A leucine near the end of a helix offers a binder both a greasy side chain to cover and a backbone open to hydrogen bonds. It belongs to our target, a DUF4224 domain-containing protein from Endozoicomonadaceae, and our binder is a nanobody. The structures and binding effects described here, however plausible, are computed predictions rather than measurements.

Target sequence: MADSFLLTDEEVCDITGYQKPARQMDALGRFGITAHLNARNKVVVSRRHAEDVLAGKTSQNAVLGPNLDWMES

Starting nanobody: QVQLVESGGALVQPGGSLRLSCAASGFGVIMKITRWYRQAPGKEREWVAGILYGGSVTSYEDSVKGRFTISRDDARNTVYLQMNSLKPEDTAVYYCAALVQYIEDPDVVGYYWGQGTQVTVSS

Predicted complex (target, then binder):
Amino acid sequence: MADSFLLTDEEVCDITGYQKPARQMDALGRFGITAHLNARNKVVVSRRHAEDVLAGKTSQNAVLGPNLDWMES
Amino acid sequence: QVQLVESGGALVQPGGSLRLSCAASGFGVIMKITRWYRQAPGKEREWVAGILYGGSVTSYEDSVKGRFTISRDDARNTVYLQMNSLKPEDTAVYYCAALVQYIEDPDVVGYYWGQGTQVTVSS
Repeated sequence: MADSFLLTDEEVCDITGYQKPARQMDALGRFGITAHLNARNKVVVSRRHAEDVLAGKTSQNAVLGPNLDWMES
Repeated sequence: QVQLVESGGALVQPGGSLRLSCAASGFGVIMKITRWYRQAPGKEREWVAGILYGGSVTSYEDSVKGRFTISRDDARNTVYLQMNSLKPEDTAVYYCAALVQYIEDPDVVGYYWGQGTQVTVSS
């Protein structure tokens, strides 16, 4: 399957261990991964940001812009 | 006390292969973010590869892409680095580092380094 710009719901559940968005946000914060909730109350994480975190980079701008209520295919 | 334990370092000839392992010792932790680093004599430690829990997100330093593969075995709570087509410039001490989450208290995380395993690529 081709990689999306955003992490999938399954990927977010796997890394955080939670299904509830609020718990997912808390866990991602503890991991140093920047995330946002979109208008549909889903956790949004940029795939590029996640890759940068793996490289030990501390990024301040890896999350997509303010229109985070769209879904990545 | 969580301790990461690397293994698999050896002396190999150029073109050879090795598989390194990184396992978390101690009960009740899951490696959520795992990275491999290496340090050659006289050089700064450099990042080599990383993997998120679940295994679908990986990242590699450019010089190892296509030759090294990072993977994980959830049942063994172990992360691997498969190193193929080894070159003398890959000679280094390889370290794993991981952010772990505690199973009994998932709000608690910790970041740990292993002691390193020596990889030597020489004729």

Numbering runs sequentially along each chain, without an antibody scheme. The leucine is target L54, and around it gather binder R35 from the first binding loop (CDR1), W47 from the framework, and L52 and S59 from CDR2. Target I15 and F31 add more hydrophobic surface, while target E11, D14 and R30 supply charges.

## An acid at position 101

Binder Q101, in CDR3, only grazes target T16, Y18, R30 and F31. What happens when Q101E gives it a negative charge?

The variant is superior by the score and becomes the best design so far. E101 forms a salt bridge with target R30, which probably outweighs the loss of binder K32's hydrogen bond to the backbone of target D14. Binder L52 also gains contact with target I33.

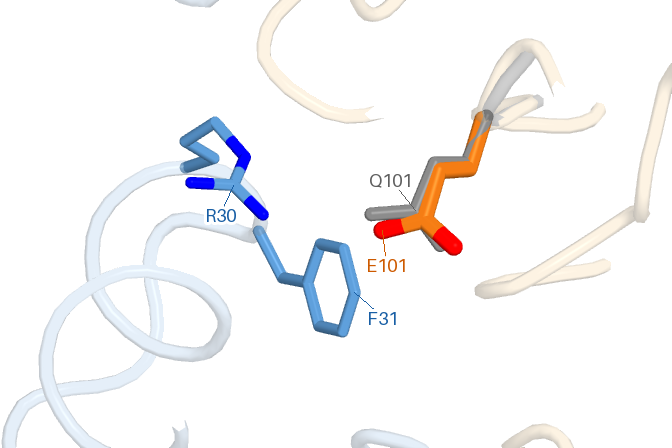
Q101E is shown near target R30 and F31, with the old side chain gray, the new one orange and the target residues blue. Here and below, any dashes link polar atoms that lie close in one sampled model; some don't hold up in repeat predictions, and the text doesn't count them.

## Alanine at position 107

Binder D107, also in CDR3, has its own salt bridge to target R30. What does D107A do?

The score hardly moves, so D107 stays. Alanine merely brushes the arginine, which suggests that this bridge is dispensable, perhaps because binder E101 already supplies a countercharge.

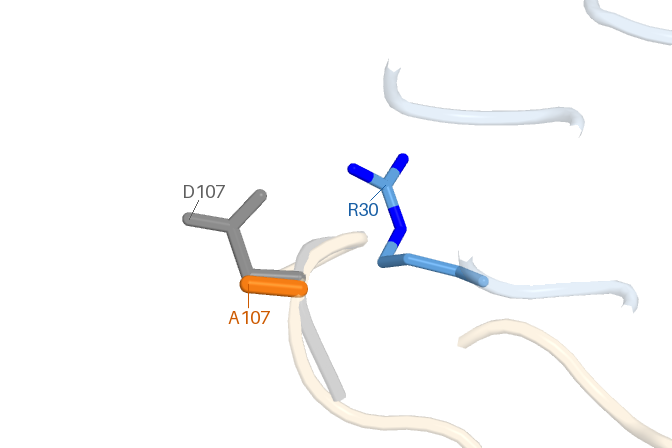
D107A is shown beside target R30.

## Positions 32 and 109

In CDR1, binder K32 hydrogen-bonds to the backbone of target I15 and lies against target F31. In CDR3, V109 rests on target R30. How do K32H and V109L fare together?

They are far inferior by the score, and the variant cannot be placed reliably on the target. Histidine may lack lysine's reach to the backbone, but either substitution could be responsible.

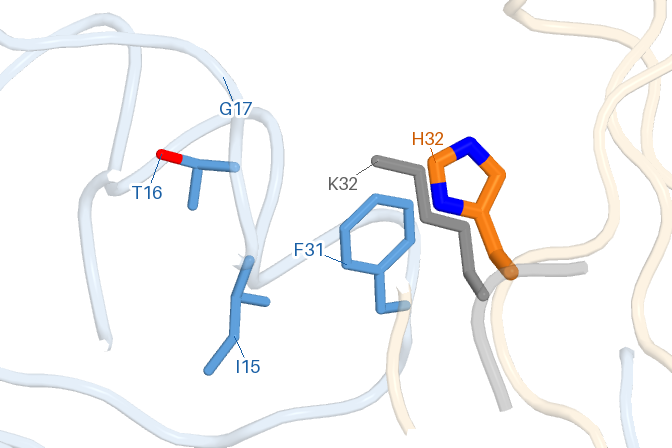
K32H is shown with target I15, T16, G17 and F31.

## A larger ring at position 111

Binder Y111, in CDR3, makes no lasting contact with the target. Does Y111W change the picture?

By the score it is a draw, and tyrosine stays. The tryptophan reaches target L64, but binder E101 loses its salt bridge, so gain and loss may cancel.

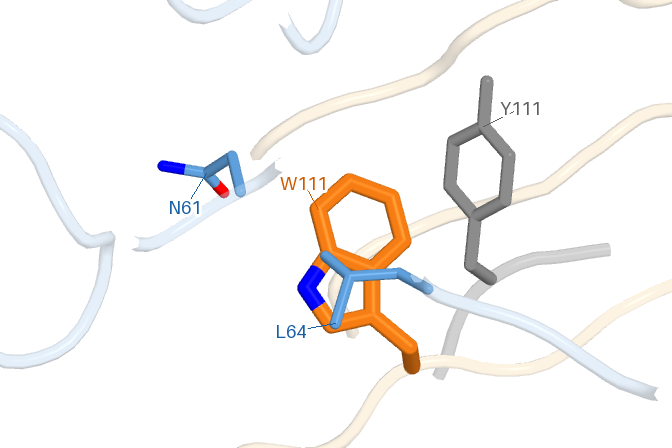
Y111W is shown near target N61 and L64.

## Charges across the loops

Binder K32 holds the backbone of target I15, S56 in CDR2 hydrogen-bonds to target E11, L99 in CDR3 touches target F31 and L64, and E101 pairs with target R30. What would you expect from K32M, S56R, L99D and E101L?

This variant is far inferior by the score, with no dependable model of the complex. Arginine might suit target E11, but the other substitutions remove a hydrogen-bond donor, put a charge beside hydrophobic residues and take away a salt-bridge partner. Any of these could contribute.

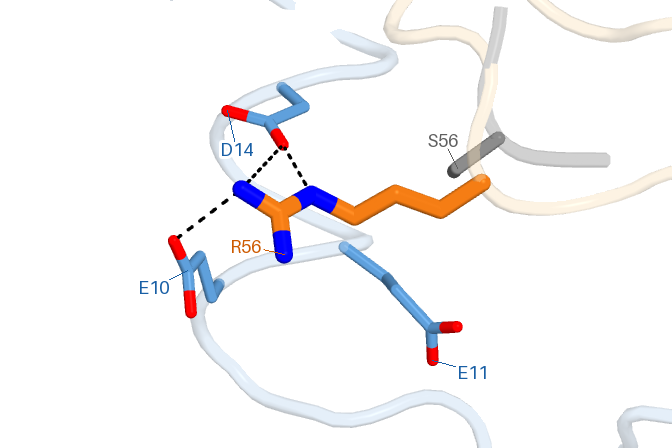
S56R is shown with target E10, E11 and D14.

## Positions 35, 50, 99 and 111

Binder R35 lies on target L54 and hydrogen-bonds to the backbone of target V53 and L54, while G50 in CDR2 skims that leucine. Binder L99 meets target F31 and L64, and Y111 has no steady partner. Where do R35I, G50N, L99F and Y111L leave us?

They leave us far inferior by the score, and the binder's placement becomes uncertain. Isoleucine cannot make arginine's side-chain hydrogen bonds, a plausible cause, though crowding at position 50 or 99 is also possible.

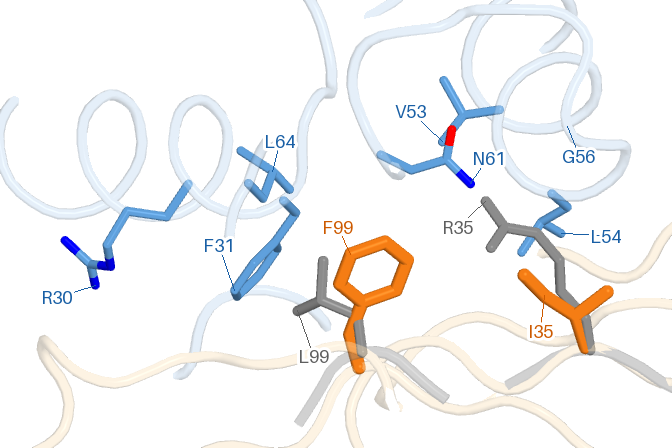
L99F and R35I are overlaid on the earlier pose, near target F31, V53, L54 and L64.

## Aromatics at positions 52 and 111

Binder L52 sits among target I15, I33 and L54, while Y111 remains unengaged. What if L52F is combined with Y111W?

The pair is superior by the score, and both substitutions are carried forward. F52 keeps the leucine's contacts and adds target A50 and V53, while W111 meets target G65 and P66. Binder V57 replaces S56 against target E11. Since Y111W alone makes little difference, fuller occupation of the hydrophobic pocket by F52 is the likelier explanation, though the two may cooperate.

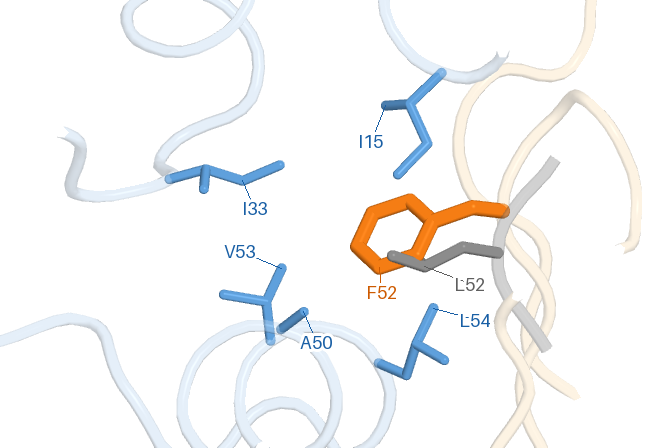
L52F is shown among target I15, I33, A50, V53 and L54.

## Positions 50 and 53

In CDR2, binder G50 lightly touches target L54, and Y53 grazes target D14 and I15. How do the aliphatic substitutions G50A and Y53I compare with the best design so far?

By the score, they are far inferior. A50 does contact target L54, and I53 contacts target I15, but binder K32 and W47 lose their hydrogen bonds to the target backbone. The new packing may shift the binder enough to spoil those bonds, which depend on precise geometry.

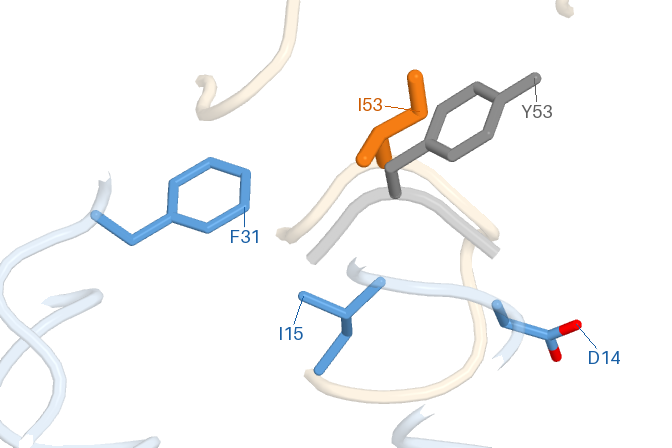
Y53I is shown near target D14, I15 and F31.

## A stretch of CDR2

Binder G50 and I51 skim target L54, F52 fills the hydrophobic pocket, and Y53 brushes target D14 and I15. What follows from G50E, I51V, F52V and Y53R?

The result is far inferior by the score, and no trustworthy arrangement emerges. Valine probably underfills the pocket, and glutamate would bring charge against a leucine, but their effects cannot be separated from the rest.

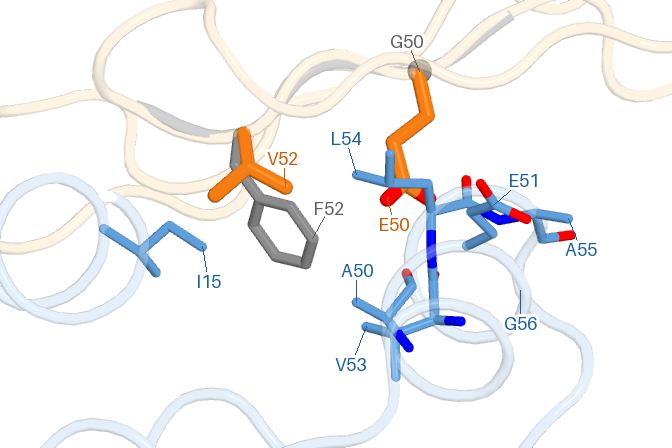
F52V and G50E are overlaid on the earlier pose, near target I15, A50, E51, V53 and L54.

## Positions 35 and 53

Binder R35 bonds to the backbone of target V53 and L54, whereas binder Y53 only skirts target D14 and I15. How does R35M with Y53V turn out?

It proves far inferior by the score. Methionine still lies on target L54, and the new valine meets target I15, but arginine's hydrogen bonds are gone, as is binder K32's bond to target T16. Hydrophobic contact alone seems insufficient at position 35, although the valine may share the blame.

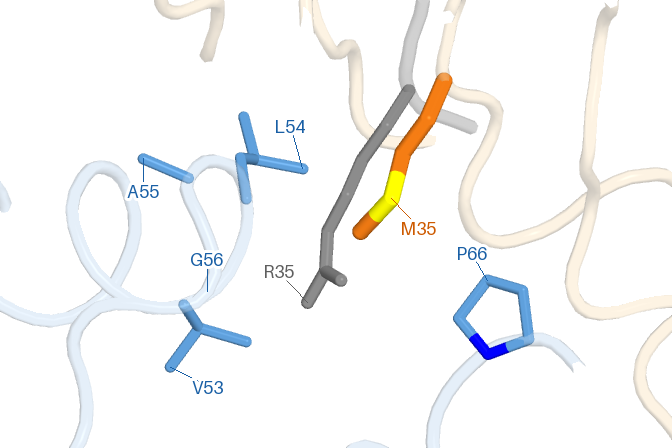
R35M is shown with target V53, L54, A55 and G56.

## Positions 35 and 54

Take binder R35 again, bonded to the target's helix end, along with G54 in CDR2, which just reaches target D14. What do R35G and G54E bring?

They give a variant far inferior by the score. G35 has no stable contact, and E54 presses a negative charge close to target D14. Lost hydrogen bonds and repulsion between acids probably both matter.

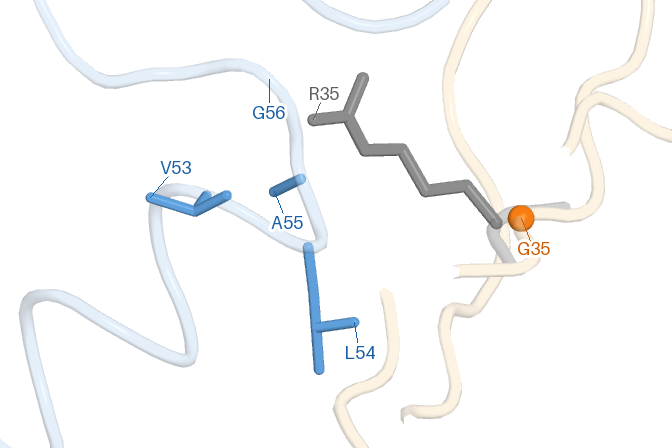
R35G is shown beside target V53, L54, A55 and G56.

## Isoleucine at position 112

Binder Y112, in CDR3, has no regular partner on the target. Does Y112I matter?

The variant is level by the score and is not kept. Binder V109 gains contact with target F31, but isoleucine stays as unengaged as tyrosine, which may explain the indifference.

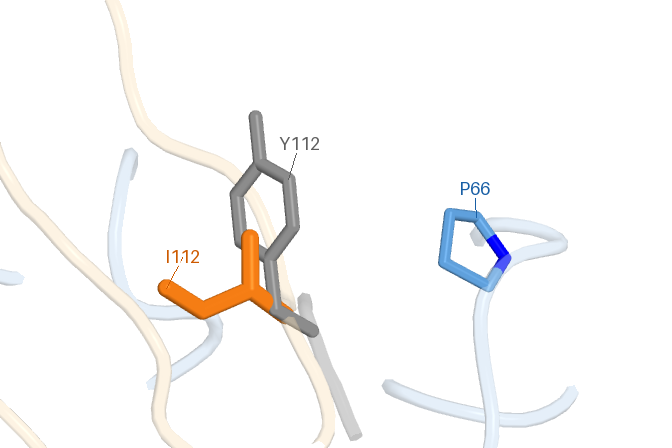
Y112I is shown with target P66.

## Position 107 in a new setting

Binder D107 still pairs with target R30, now in a design carrying F52 and W111. What does D107A do here?

Again the score is essentially unchanged, and the best design so far stands. Alanine gives up the bridge and scarcely reaches R30, strengthening the inference that this acid adds little.

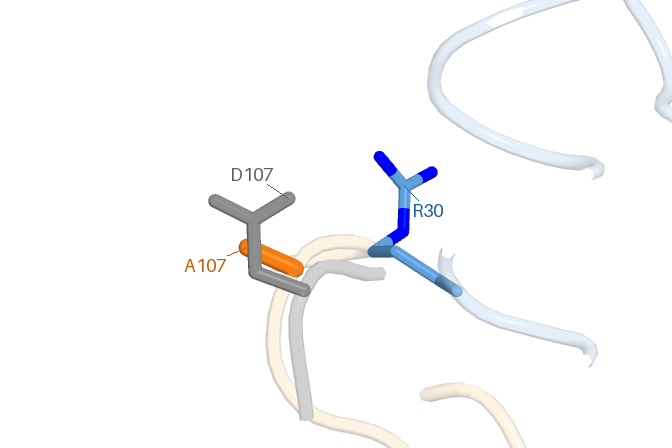
D107A is shown next to target R30.

## Small residues in each loop

Binder G28 in CDR1 and G110 in CDR3 have no steady target contact, Y53 grazes target D14 and I15, and D107 bridges to target R30. What is your guess for G28P, Y53A, D107S and G110A?

Together they are superior by the score, and all are carried forward. A53 settles against target I15, binder V109 gains target F31, and S107 gives up the salt bridge. Framework contacts with target W70 and M71 also disappear. Alanine may fit position 53 neatly, and replacing glycines may stiffen the loops, but no single substitution can claim the gain.

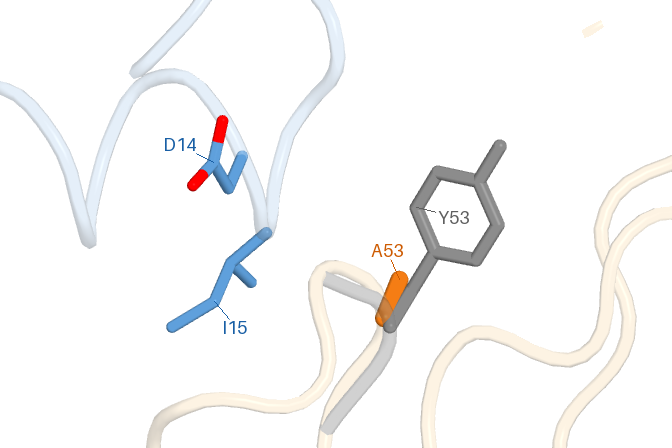
Y53A is shown near target D14 and I15.

## Positions 50 and 51

Binder G50 and I51 make only glancing contact with target L54. How does the design respond to G50F and I51D?

It becomes far inferior by the score, with no convincing placement on the target. Every variant that replaces G50 fares badly, so there may be little room there, though none changes it alone. Aspartate at position 51 could also disturb the nanobody's own packing.

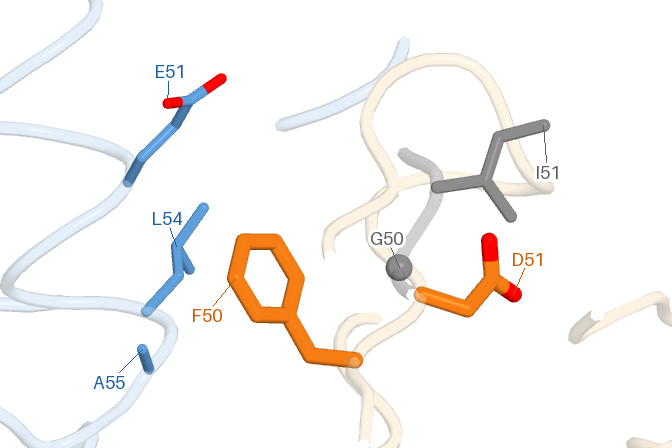
G50F and I51D are shown with target E51, L54 and A55.

## Position 33 and CDR3

Binder I33, in CDR1, brushes target F31, V53 and L54. In CDR3, L99 rests on target F31, the backbone of P106 hydrogen-bonds to target R30, and S107 grazes that arginine. What comes of I33L, L99A, P106K and S107I?

By the score, the combination is far inferior. L33 gains target L54, but A99 and I107 lose touch with the target, K106 only skims target G17 and Y18, and binder V109 leaves R30. A loosened hold around target R30 and F31 is the likely cost.

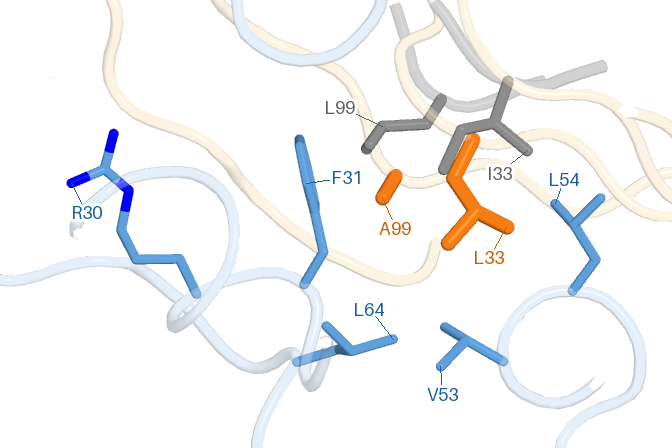
I33L and L99A are shown near target R30, F31, V53 and L54.

## Along CDR3

Binder Y102, I103 and V108 have no persistent target contact, and S107 only brushes target R30. What about Y102F, I103V, S107A and V108R?

The variant roughly ties by the score and is set aside. A107 still just reaches R30, and the others remain free, so these positions seem tolerant because they contribute little to the interface.

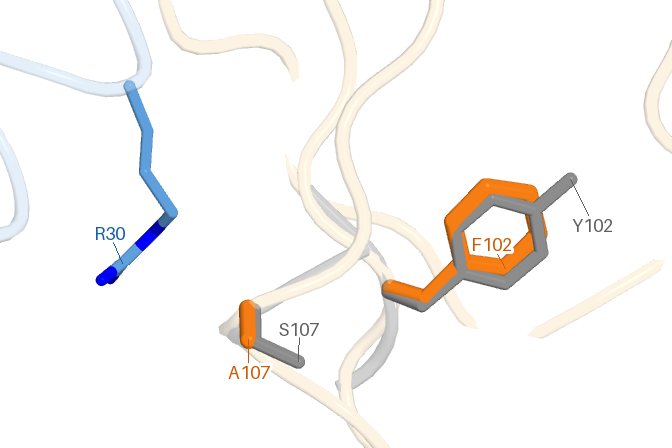
S107A and Y102F are shown with target R30.

## What does this target want?

The overall best design carries G28P, L52F, Y53A, Q101E, D107S, G110A and Y111W. It is far superior to the start by the score, and its interface is predicted with confidence.

Final nanobody: QVQLVESGGALVQPGGSLRLSCAASGFPVIMKITRWYRQAPGKEREWVAGIFAGGSVTSYEDSVKGRFTISRDDARNTVYLQMNSLKPEDTAVYYCAALVEYIEDPSVVAWYWGQGTQVTVSS

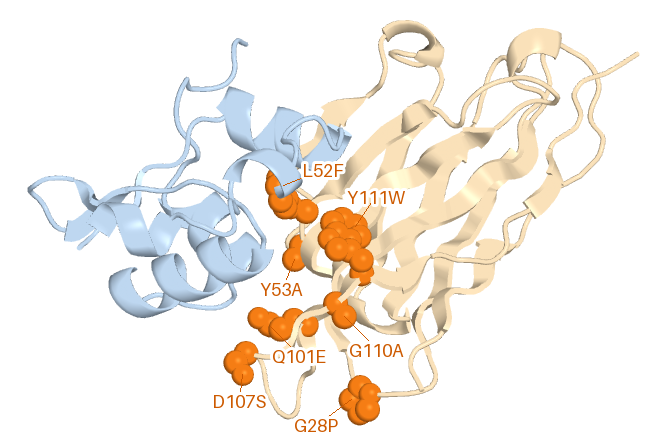
The final complex is shown with the target pale blue, the binder pale orange and the side chains that differ from the start as orange spheres.

The predictions favor hydrophobic packing secured by hydrogen bonds to the target's backbone. An aromatic ring at binder position 52 fills the pocket of target I15, I33, A50, V53 and L54, with a small alanine at binder position 53 beside it. Binder L99 and V109 cover target F31. Long hydrogen-bond donors suit the backbone sites: binder K32 for target I15 and T16, and binder R35, joined by W47, for the helix end around target L54. At target R30, the predictions favor an acid at binder position 101 and retain the backbone bond from P106, while an acid at 107 is optional.

They argue against enlarging binder G50, stripping the donors at 32 and 35, shrinking the hydrophobic residues at 52 and 99, or placing an acid beside target D14. Those cautions come from combined substitutions, so each is an inference. Together they suggest that extra contact is a poor trade when it costs the hydrogen bonds to this target's backbone.